Researcher: An arginine projects from a strand of the ribonuclease P protein component of Ureaplasma diversum, in a site that also takes in an isoleucine-rich helix and a lysine-rich loop. The binder is a nanobody, numbered sequentially along its chain.

The target is: MAKFSSLKKNEQIIEVIKKQNRVHSRDFSIYYLANQTQGLRLAISVAKKYFKKATQRNRNKRLIKAALIALDFSLNNFDLVIVLKPSFTDGDFLVLCHHLHKAIKKIISNQSTKQTKVLNHEVRKE

The starting nanobody is: EVQLVESGGGLVQAGGSLRLSCVASGIIISDHIMAWYRQPPGNERDWVATIMGDTLVYADSVKGRFTVSRDNAKNTLYLQMNSLEPEDTATYYCWDPEDDIWGQGTLVTVSS

In silico complex, binder last:
């Protein structure tokens, strides 16, 4: 069961984006950054230039959140900034869930690779 | 399509000032997260500053010397660089994270 809270402050969002750790999907990108102890925190960027009506933007944010609630994944203590691409549509919720799940699995895989490299570096410092 | 074009680079003596411009088309800068990066010769691209709404965040190495601003009427992002040091020599890029679009860059050379 995934639970998350909001990234509320612009400074927090900027910190995630500036690190340029990211995964891409057809209809969105996810920037991510480990945060040690703060749990899973989420911001969703829905640009006005592609999504003109406020009701559309709010619905798209709710769809992303609903998909994350529906998915079963083990990512924790990460800040995520999800950026919707202009190709994003609200049409097929199961397709959205599938693409989000694949992106999250990629983030988990990237973190496992980084952990292995950090351990190898520390061993070499002996 | 989104396009970013930087300008304003050049040769300047240490202690001098330059103002860089990034003219955007295909986006409205006031609605976006925008950033400045720089790439010193022979090195990787380094973060300089980010603007998001009214929030400005700077790298420690440039705080107090560099200022980001924008002119929404001209759809232009600025980087005012004061008290320039030789270590500021780099190609400067603006970046749109939302579209993952970079400009072509403008070279700043700071000489003693």
């Amino acid at each position: 069961m995934a639970k998350f809270s909001s990234l509320k402050k612009n400074e927090q969002i900027i910190e995630v984006i500036k690190k340029q750790n990211r995964v891409h999907s057809r209809d969105f990108s996810i920037y991510y950054l480990a945060n040690q102890t703060q749990g899973l925190r989420l911001a969703i960027s829905v640009a006005k230039k592609y999504f003109k009506k406020a009701t559309q933007r709010n619905r798209n944010k709710r769809l992303i959140k609903a998909a994350l609630i529906a998915l079963d994944f083990s990512l924790n203590n990460f800040d995520l900034v999800i950026v919707l691409k202009p190709s994003f549509t609200d049409g097929d919720f199961l397709v959205l869930c599938h693409h989000l799940h694949k992106a999250i699995k990629k983030i988990i895989s990237n973190q496992s690779t980084k952990q292995t490299k950090v351990l190898n570096h520390e061993v070499r410092k002996e | 399509e989104v396009q970013l074009v930087e300008s304003g680079g050049g040769l300047v003596q240490a202690g001098g000032s330059l103002r860089l411009s990034c003219v955007a088309s295909g986006i409205i800068i006031s609605d976006h997260i925008m950033a400045w990066y720089r790439q010193p010769p022979g090195n990787e691209r380094d973060w300089v500053a980010t603007i998001m709404g009214d929030t400005l965040v700077y790298a420690d190495s440039v705080k107090g010397r560099f200022t980001v601003s924008r002119d929404n009427a001209k759809n232009t992002l600025y980087l005012q660089m004061n008290s320039l040091e030789p270590e500021d020599t780099a190609t400067y890029y603006c970046w749109d994270p939302e579209d993952d679009i970079w400009g072509q860059g403008t070279l700043v050379t700071v000489s003693s």

How do they meet?

Modeller: The structures and all effects on binding here are computed, with no experiment behind them. The binder's CDR2 lies along the target helix at N10, E11, I13 and I14, while its framework residues Y37 and W47 meet target Q20 and K18. CDR3 reaches across the target's strands, including that arginine, R22, to the loop at K49 and Y50.

Researcher: What does the binder mutation D31E do in CDR1?

Modeller: It scores about level with the start, which remains the current lead. The aspartate only grazes target K48, and the longer glutamate finds no lasting partner.

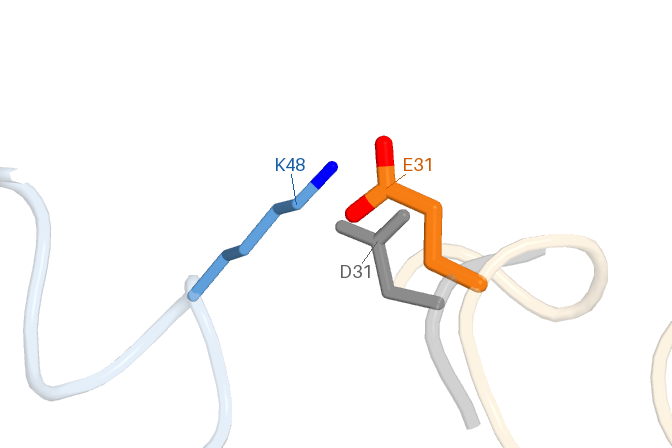
D31E near target K48, with the old side chain gray, the new one orange and target residues blue. Throughout, dashed lines are the polar contacts of just the one model drawn; the text counts only contacts that most of the models share.

Researcher: And E98D, in CDR3?

Modeller: That scores below the current lead. Glutamate rests against target V83, whereas the aspartate variant cannot be placed reliably. The charge is unchanged, so the shorter reach is the likely cause.

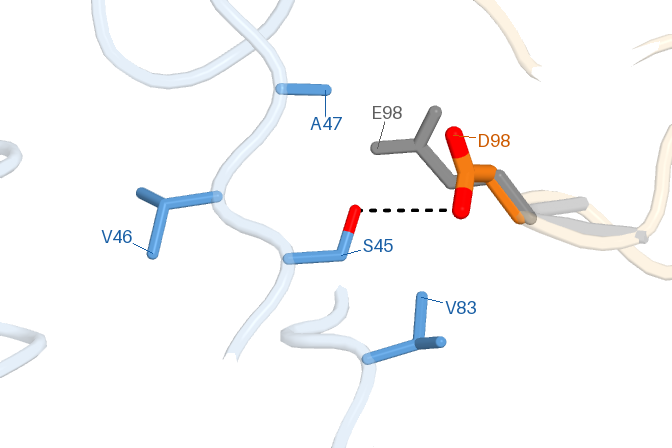
E98D with target S45, V46, A47 and V83.

Researcher: What about T55I in CDR2 together with D96N in CDR3?

Modeller: The calculation disfavors the pair. Binder T55 hydrogen-bonds to target N10 and lies against E11, while binder D96 just brushes target K49. The variant's pose is uncertain. Isoleucine lacks threonine's hydroxyl and asparagine removes a charge, so either could be responsible.

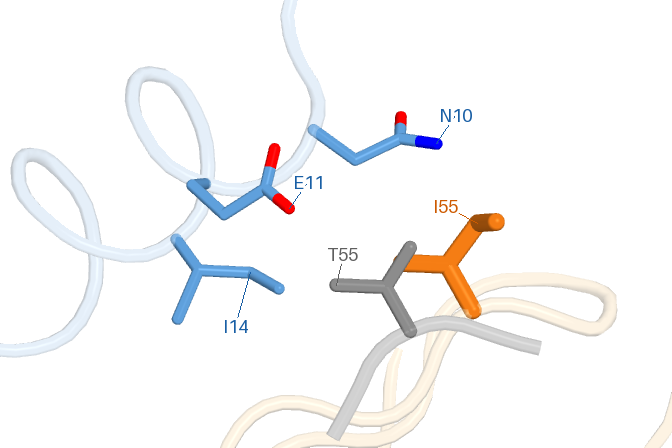
T55I with target N10, E11 and I14.

Researcher: How does V57L fare in CDR2?

Modeller: The modelled interaction gets weaker. Valine sits against I14 on the target helix, and with leucine no dependable arrangement emerges. Both are hydrophobic, which suggests that size or shape matters here.

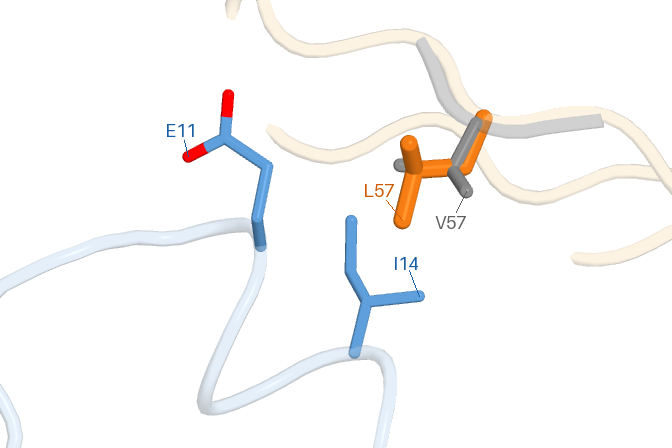
V57L, laid onto the earlier design's pose, with target E11 and I14.

Researcher: Suppose CDR2 takes both M52E and T55L.

Modeller: This variant scores below the current lead. Binder M52 covers target N10, I13 and I14, and its backbone hydrogen-bonds to N10. The new contacts are unresolved. A charge beside the isoleucines could be costly, as could losing the hydroxyl of binder T55, but the pair does not separate these effects.

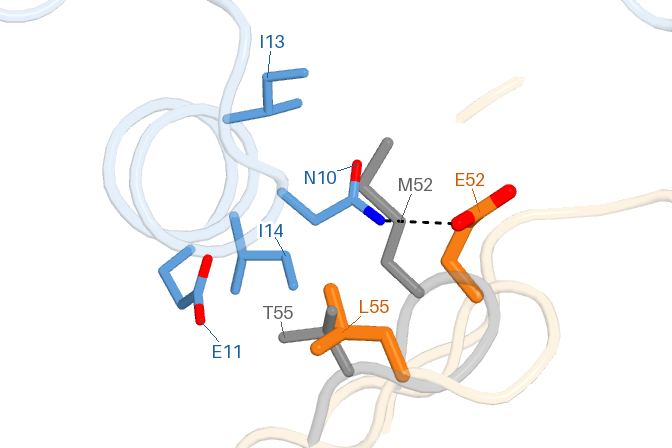
M52E and T55L with target N10, E11, I13 and I14.

Researcher: What happens with D100R in CDR3?

Modeller: It is disfavored by the calculation. Aspartate forms a salt bridge with target R22, and the arginine variant has no settled pose. Putting like charges together probably explains the drop.

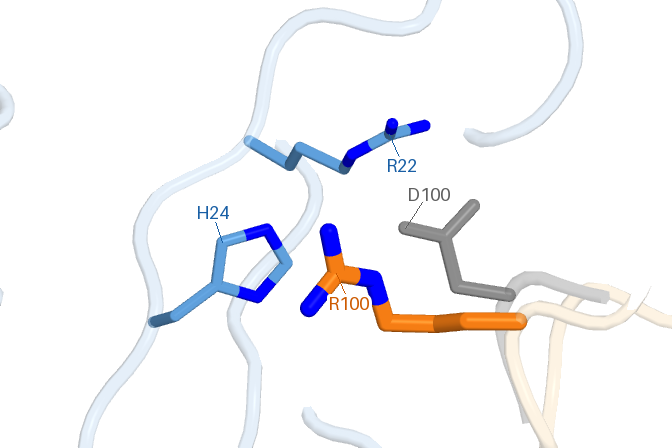
D100R with target R22 and H24.

Researcher: And D100E at the same position?

Modeller: That scores above the start and becomes the current lead. Glutamate keeps the salt bridge to target R22 and adds hydrogen bonds to target H24 and S29. Its extra methylene seems to bring the carboxylate within reach of these strand residues. Meanwhile binder W95 gains contact with target R22 and loses I17 and Y31.

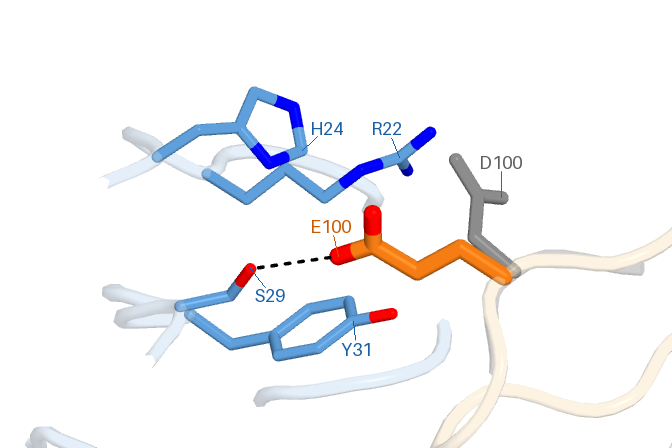
D100E with target R22, H24, S29 and Y31.

Researcher: With E100 carried forward, what does M52F do?

Modeller: The modelled interaction gets much weaker. Methionine fits against target N10, I13 and I14, but the phenylalanine variant has no trustworthy placement. A rigid ring may be unable to follow the helix surface as a flexible chain does.

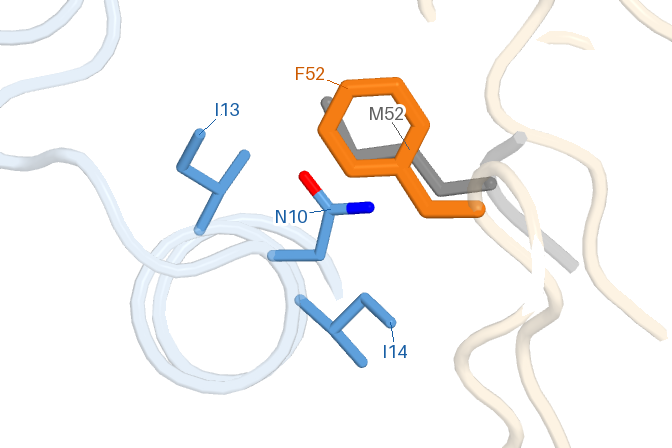
M52F with target N10, I13 and I14.

Researcher: How about I33F in CDR1 with V57I in CDR2?

Modeller: Together they score far below the current lead. Binder I33 lightly touches target I14 and I17, and binder V57 also meets I14. Enlarging both might crowd the helix, though the variant's geometry is too uncertain to show this or to single out either mutation.

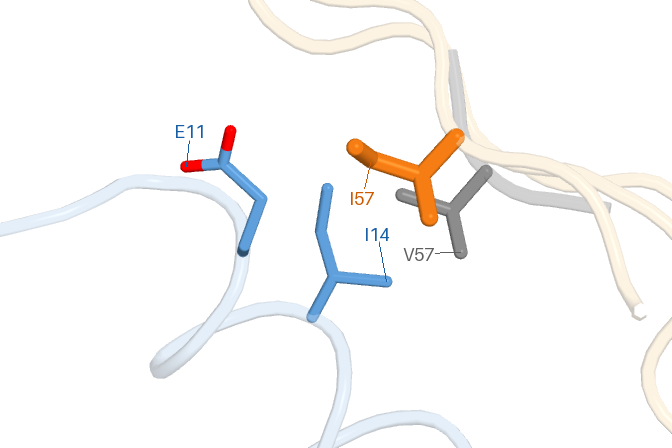
V57I with target E11 and I14.

Researcher: What is the outcome for E100V?

Modeller: The calculation strongly disfavors it and gives no clear pose. Valine is short and nonpolar, so it can supply neither the salt bridge to target R22 nor the hydrogen bonds to H24 and S29, which probably accounts for the loss.

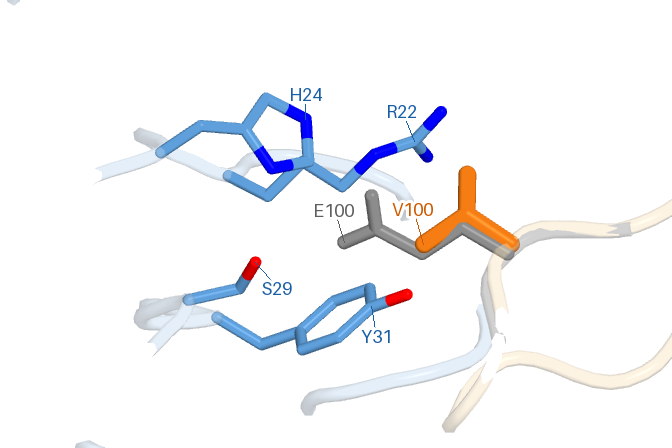
E100V with target R22, H24, S29 and Y31.

Researcher: And the neighbouring CDR3 mutations E98Q and D99E, made together?

Modeller: The modelled interaction gets stronger, and both join the current lead. Binder Q98 keeps the hydrogen bond that E98 now makes to target S45, but leaves V83. Binder E99 gives up the aspartate's salt bridge to target K49, keeps the hydrogen bond to Y50 and also lies against that tyrosine. Target K49 loses contact with binder H32 and gains a backbone hydrogen bond with binder G26. The target loop may be better accommodated, though neither mutation can be credited alone.

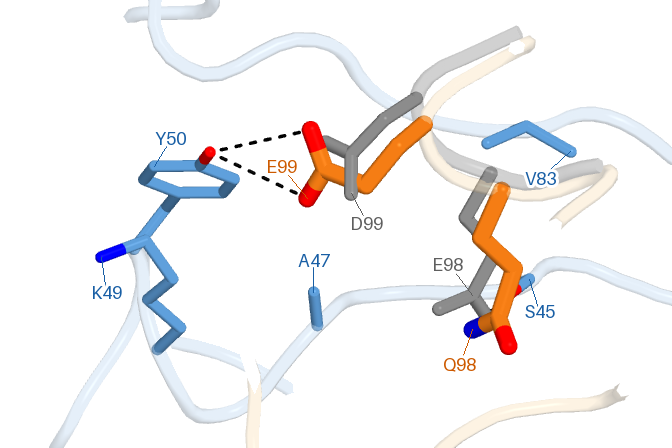
E98Q and D99E with target S45, A47, K49, Y50 and V83.

Researcher: On that background, what does E100R give?

Modeller: It scores far below the current lead. The glutamate's links to target R22, H24 and S29 give way to a poorly defined complex. As with D100R, repulsion from R22 is a plausible reason.

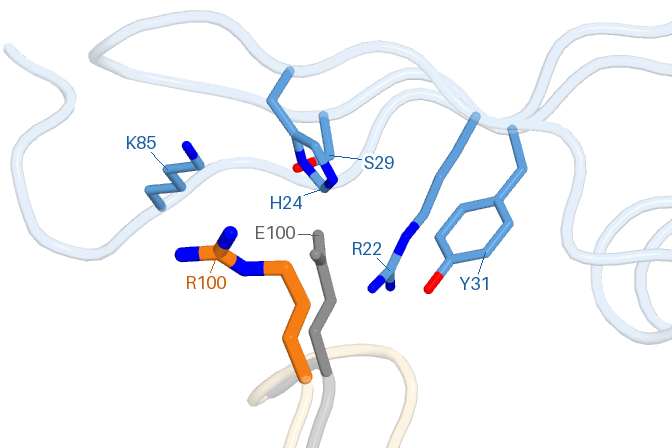
E100R with target R22, H24, S29, Y31 and K85.

Researcher: What about G26N in CDR1 plus T55N in CDR2?

Modeller: That pair is heavily disfavored by the calculation. Binder G26 has its backbone bond to target K49, and binder T55 bonds to target N10 while touching E11 and I14. The asparagines cannot be located with confidence, so the contacts leave the cause open.

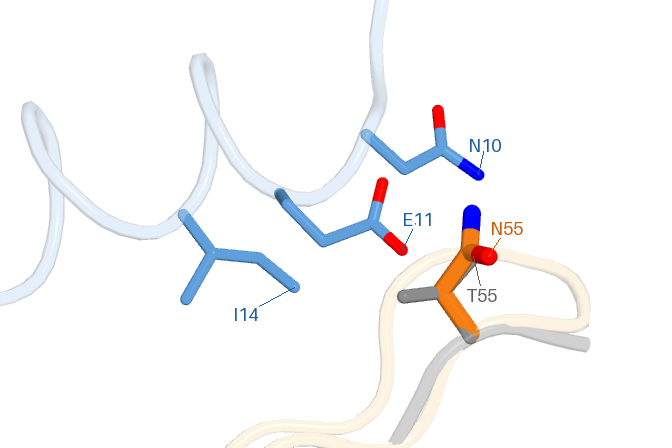
T55N, laid onto the earlier design's pose, with target N10, E11 and I14.

Researcher: How does P97F fare in CDR3?

Modeller: The calculation favors it, and it enters the current lead. Proline touches target I17 and makes a backbone hydrogen bond to Y31. Phenylalanine loses that bond but spreads across target I17, Y31, V81 and V83, apparently filling a hydrophobic patch between helix and strands. Elsewhere, binder I33, W95 and Q98 settle against target I17, Y31 and A47, respectively. Binder W95 leaves target R22, and binder E100 loses its bond to target H24.

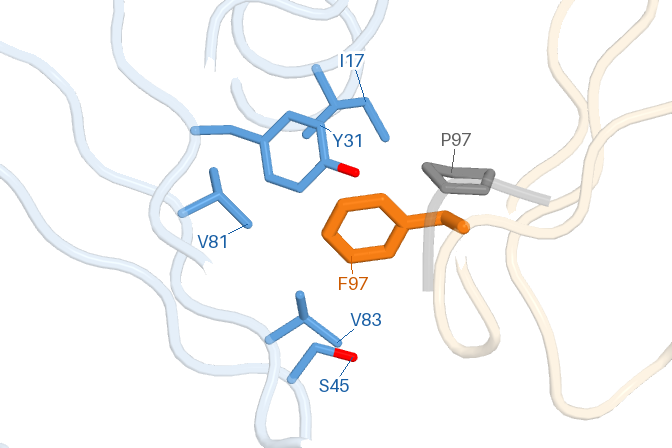
P97F with target I17, Y31, S45, V81 and V83.

Researcher: With F97 in place, what does W95S do in the same loop?

Modeller: The modelled interaction becomes far weaker. Tryptophan spans target Q20 and Y31, whereas the serine variant finds no convincing position. Such a small side chain presumably leaves that surface uncovered.

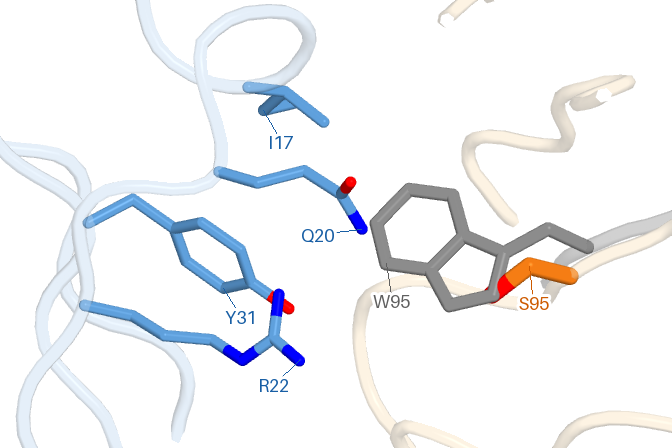
W95S with target I17, Q20, R22 and Y31.

Researcher: And W95F combined with D31N?

Modeller: This variant scores far below the current lead. Binder F95 still meets target Q20 but misses Y31, and binder N31 loses the aspartate's faint touch on target K48. Binder F97 comes away from target V81 and V83, and binder Q98 from target A47, although binder E100 gains packing against target R22. The larger tryptophan ring may help seat all of CDR3, but a contribution from D31N cannot be excluded.

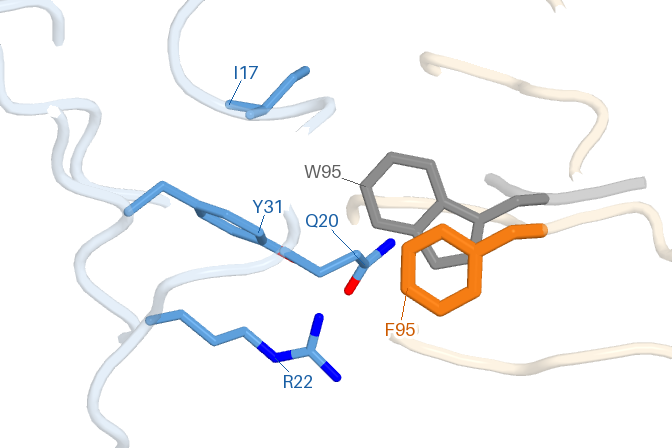
W95F with target I17, Q20, R22 and Y31.

Researcher: What does M52E do by itself?

Modeller: It is strongly disfavored by the calculation. No reliable arrangement replaces methionine's fit against target N10, I13 and I14. Here the glutamate alone is enough to cause a drop, probably because a carboxylate suits the isoleucine surface poorly.

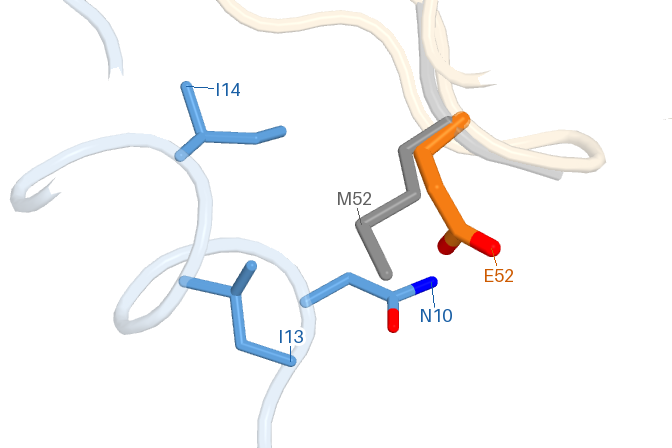
M52E, laid onto the earlier design's pose, with target N10, I13 and I14.

Researcher: How about E99W?

Modeller: The modelled interaction gets much weaker. Tryptophan, like glutamate, hydrogen-bonds to target Y50 and rests against it, so the local contacts do not explain this. However, binder G26, F97 and Q98 lose their contacts with target K49, V81 and A47, respectively, suggesting that the bulky ring displaces its surroundings.

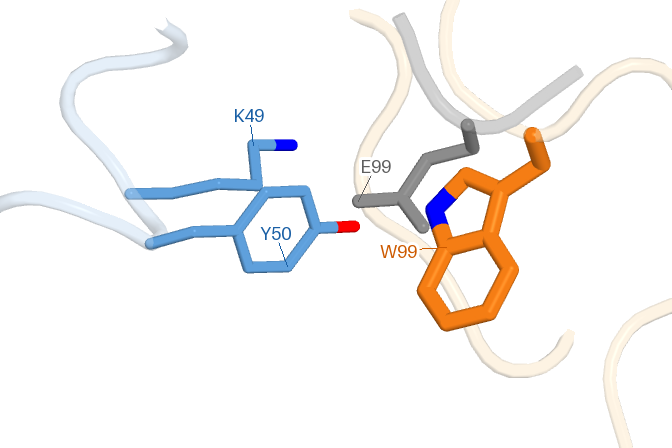
E99W with target K49 and Y50.

Researcher: And G26Y in CDR1?

Modeller: It scores about the same as the current lead and is not carried forward. Tyrosine keeps glycine's backbone hydrogen bond to target K49, and its ring appears to add nothing.

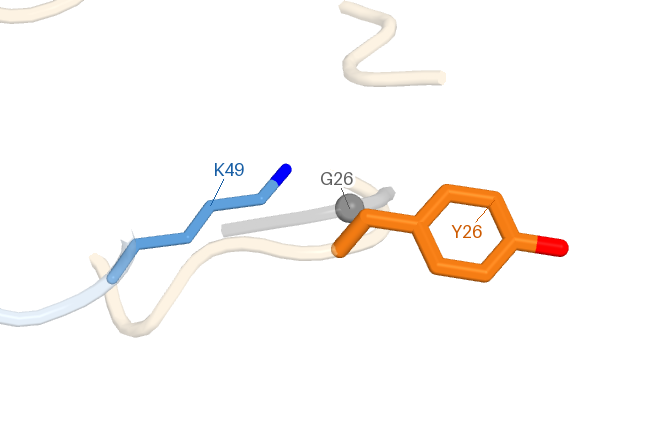
G26Y with target K49.

Researcher: Which design comes out best overall?

Modeller: The one carrying P97F, E98Q, D99E and D100E, all in CDR3. It scores far above the start, and its interface is predicted with confidence.

Its sequence is: EVQLVESGGGLVQAGGSLRLSCVASGIIISDHIMAWYRQPPGNERDWVATIMGDTLVYADSVKGRFTVSRDNAKNTLYLQMNSLEPEDTATYYCWDFQEEIWGQGTLVTVSS

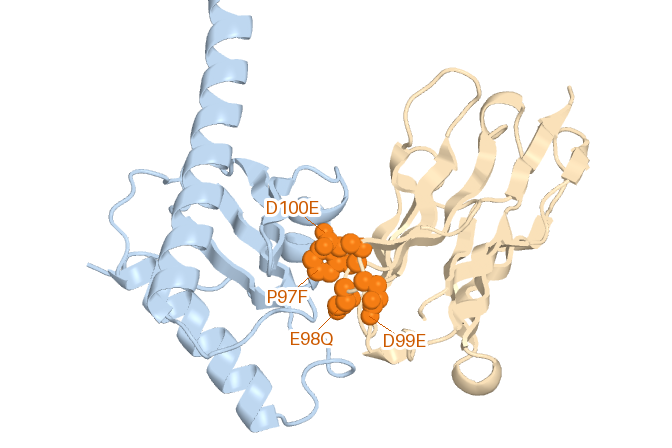
The whole final complex, with the target pale blue, the binder pale orange and the side chains that differ from the start as orange spheres.

Researcher: So what does this target want from a binder?

Modeller: The predictions favor a CDR3 that combines aromatic packing with long polar side chains. They prefer phenylalanine at binder position 97, over target I17, Y31, V81 and V83, and tryptophan at 95, across target Q20 and Y31. Position 100 does best with glutamate, which in the final design pairs with target R22 and hydrogen-bonds to S29 and Y31. Binder Q98 and E99 are favored as a pair, bonding to target S45 and Y50.

Along the target helix, the predictions favor keeping the binder's flexible M52 and compact V57. Binder T55 also stays, though it only ever changes alongside another residue. The framework's Y37, W47 and W102 cover target K18 and Q20, but no variant tests them.

The calculation argues against arginine or valine at binder position 100, an acid or a rigid ring at 52, leucine at 57, a small residue at 95, a shorter acid at 98 and tryptophan at 99. The single mutations at 26 and 31 in CDR1 make little predicted difference.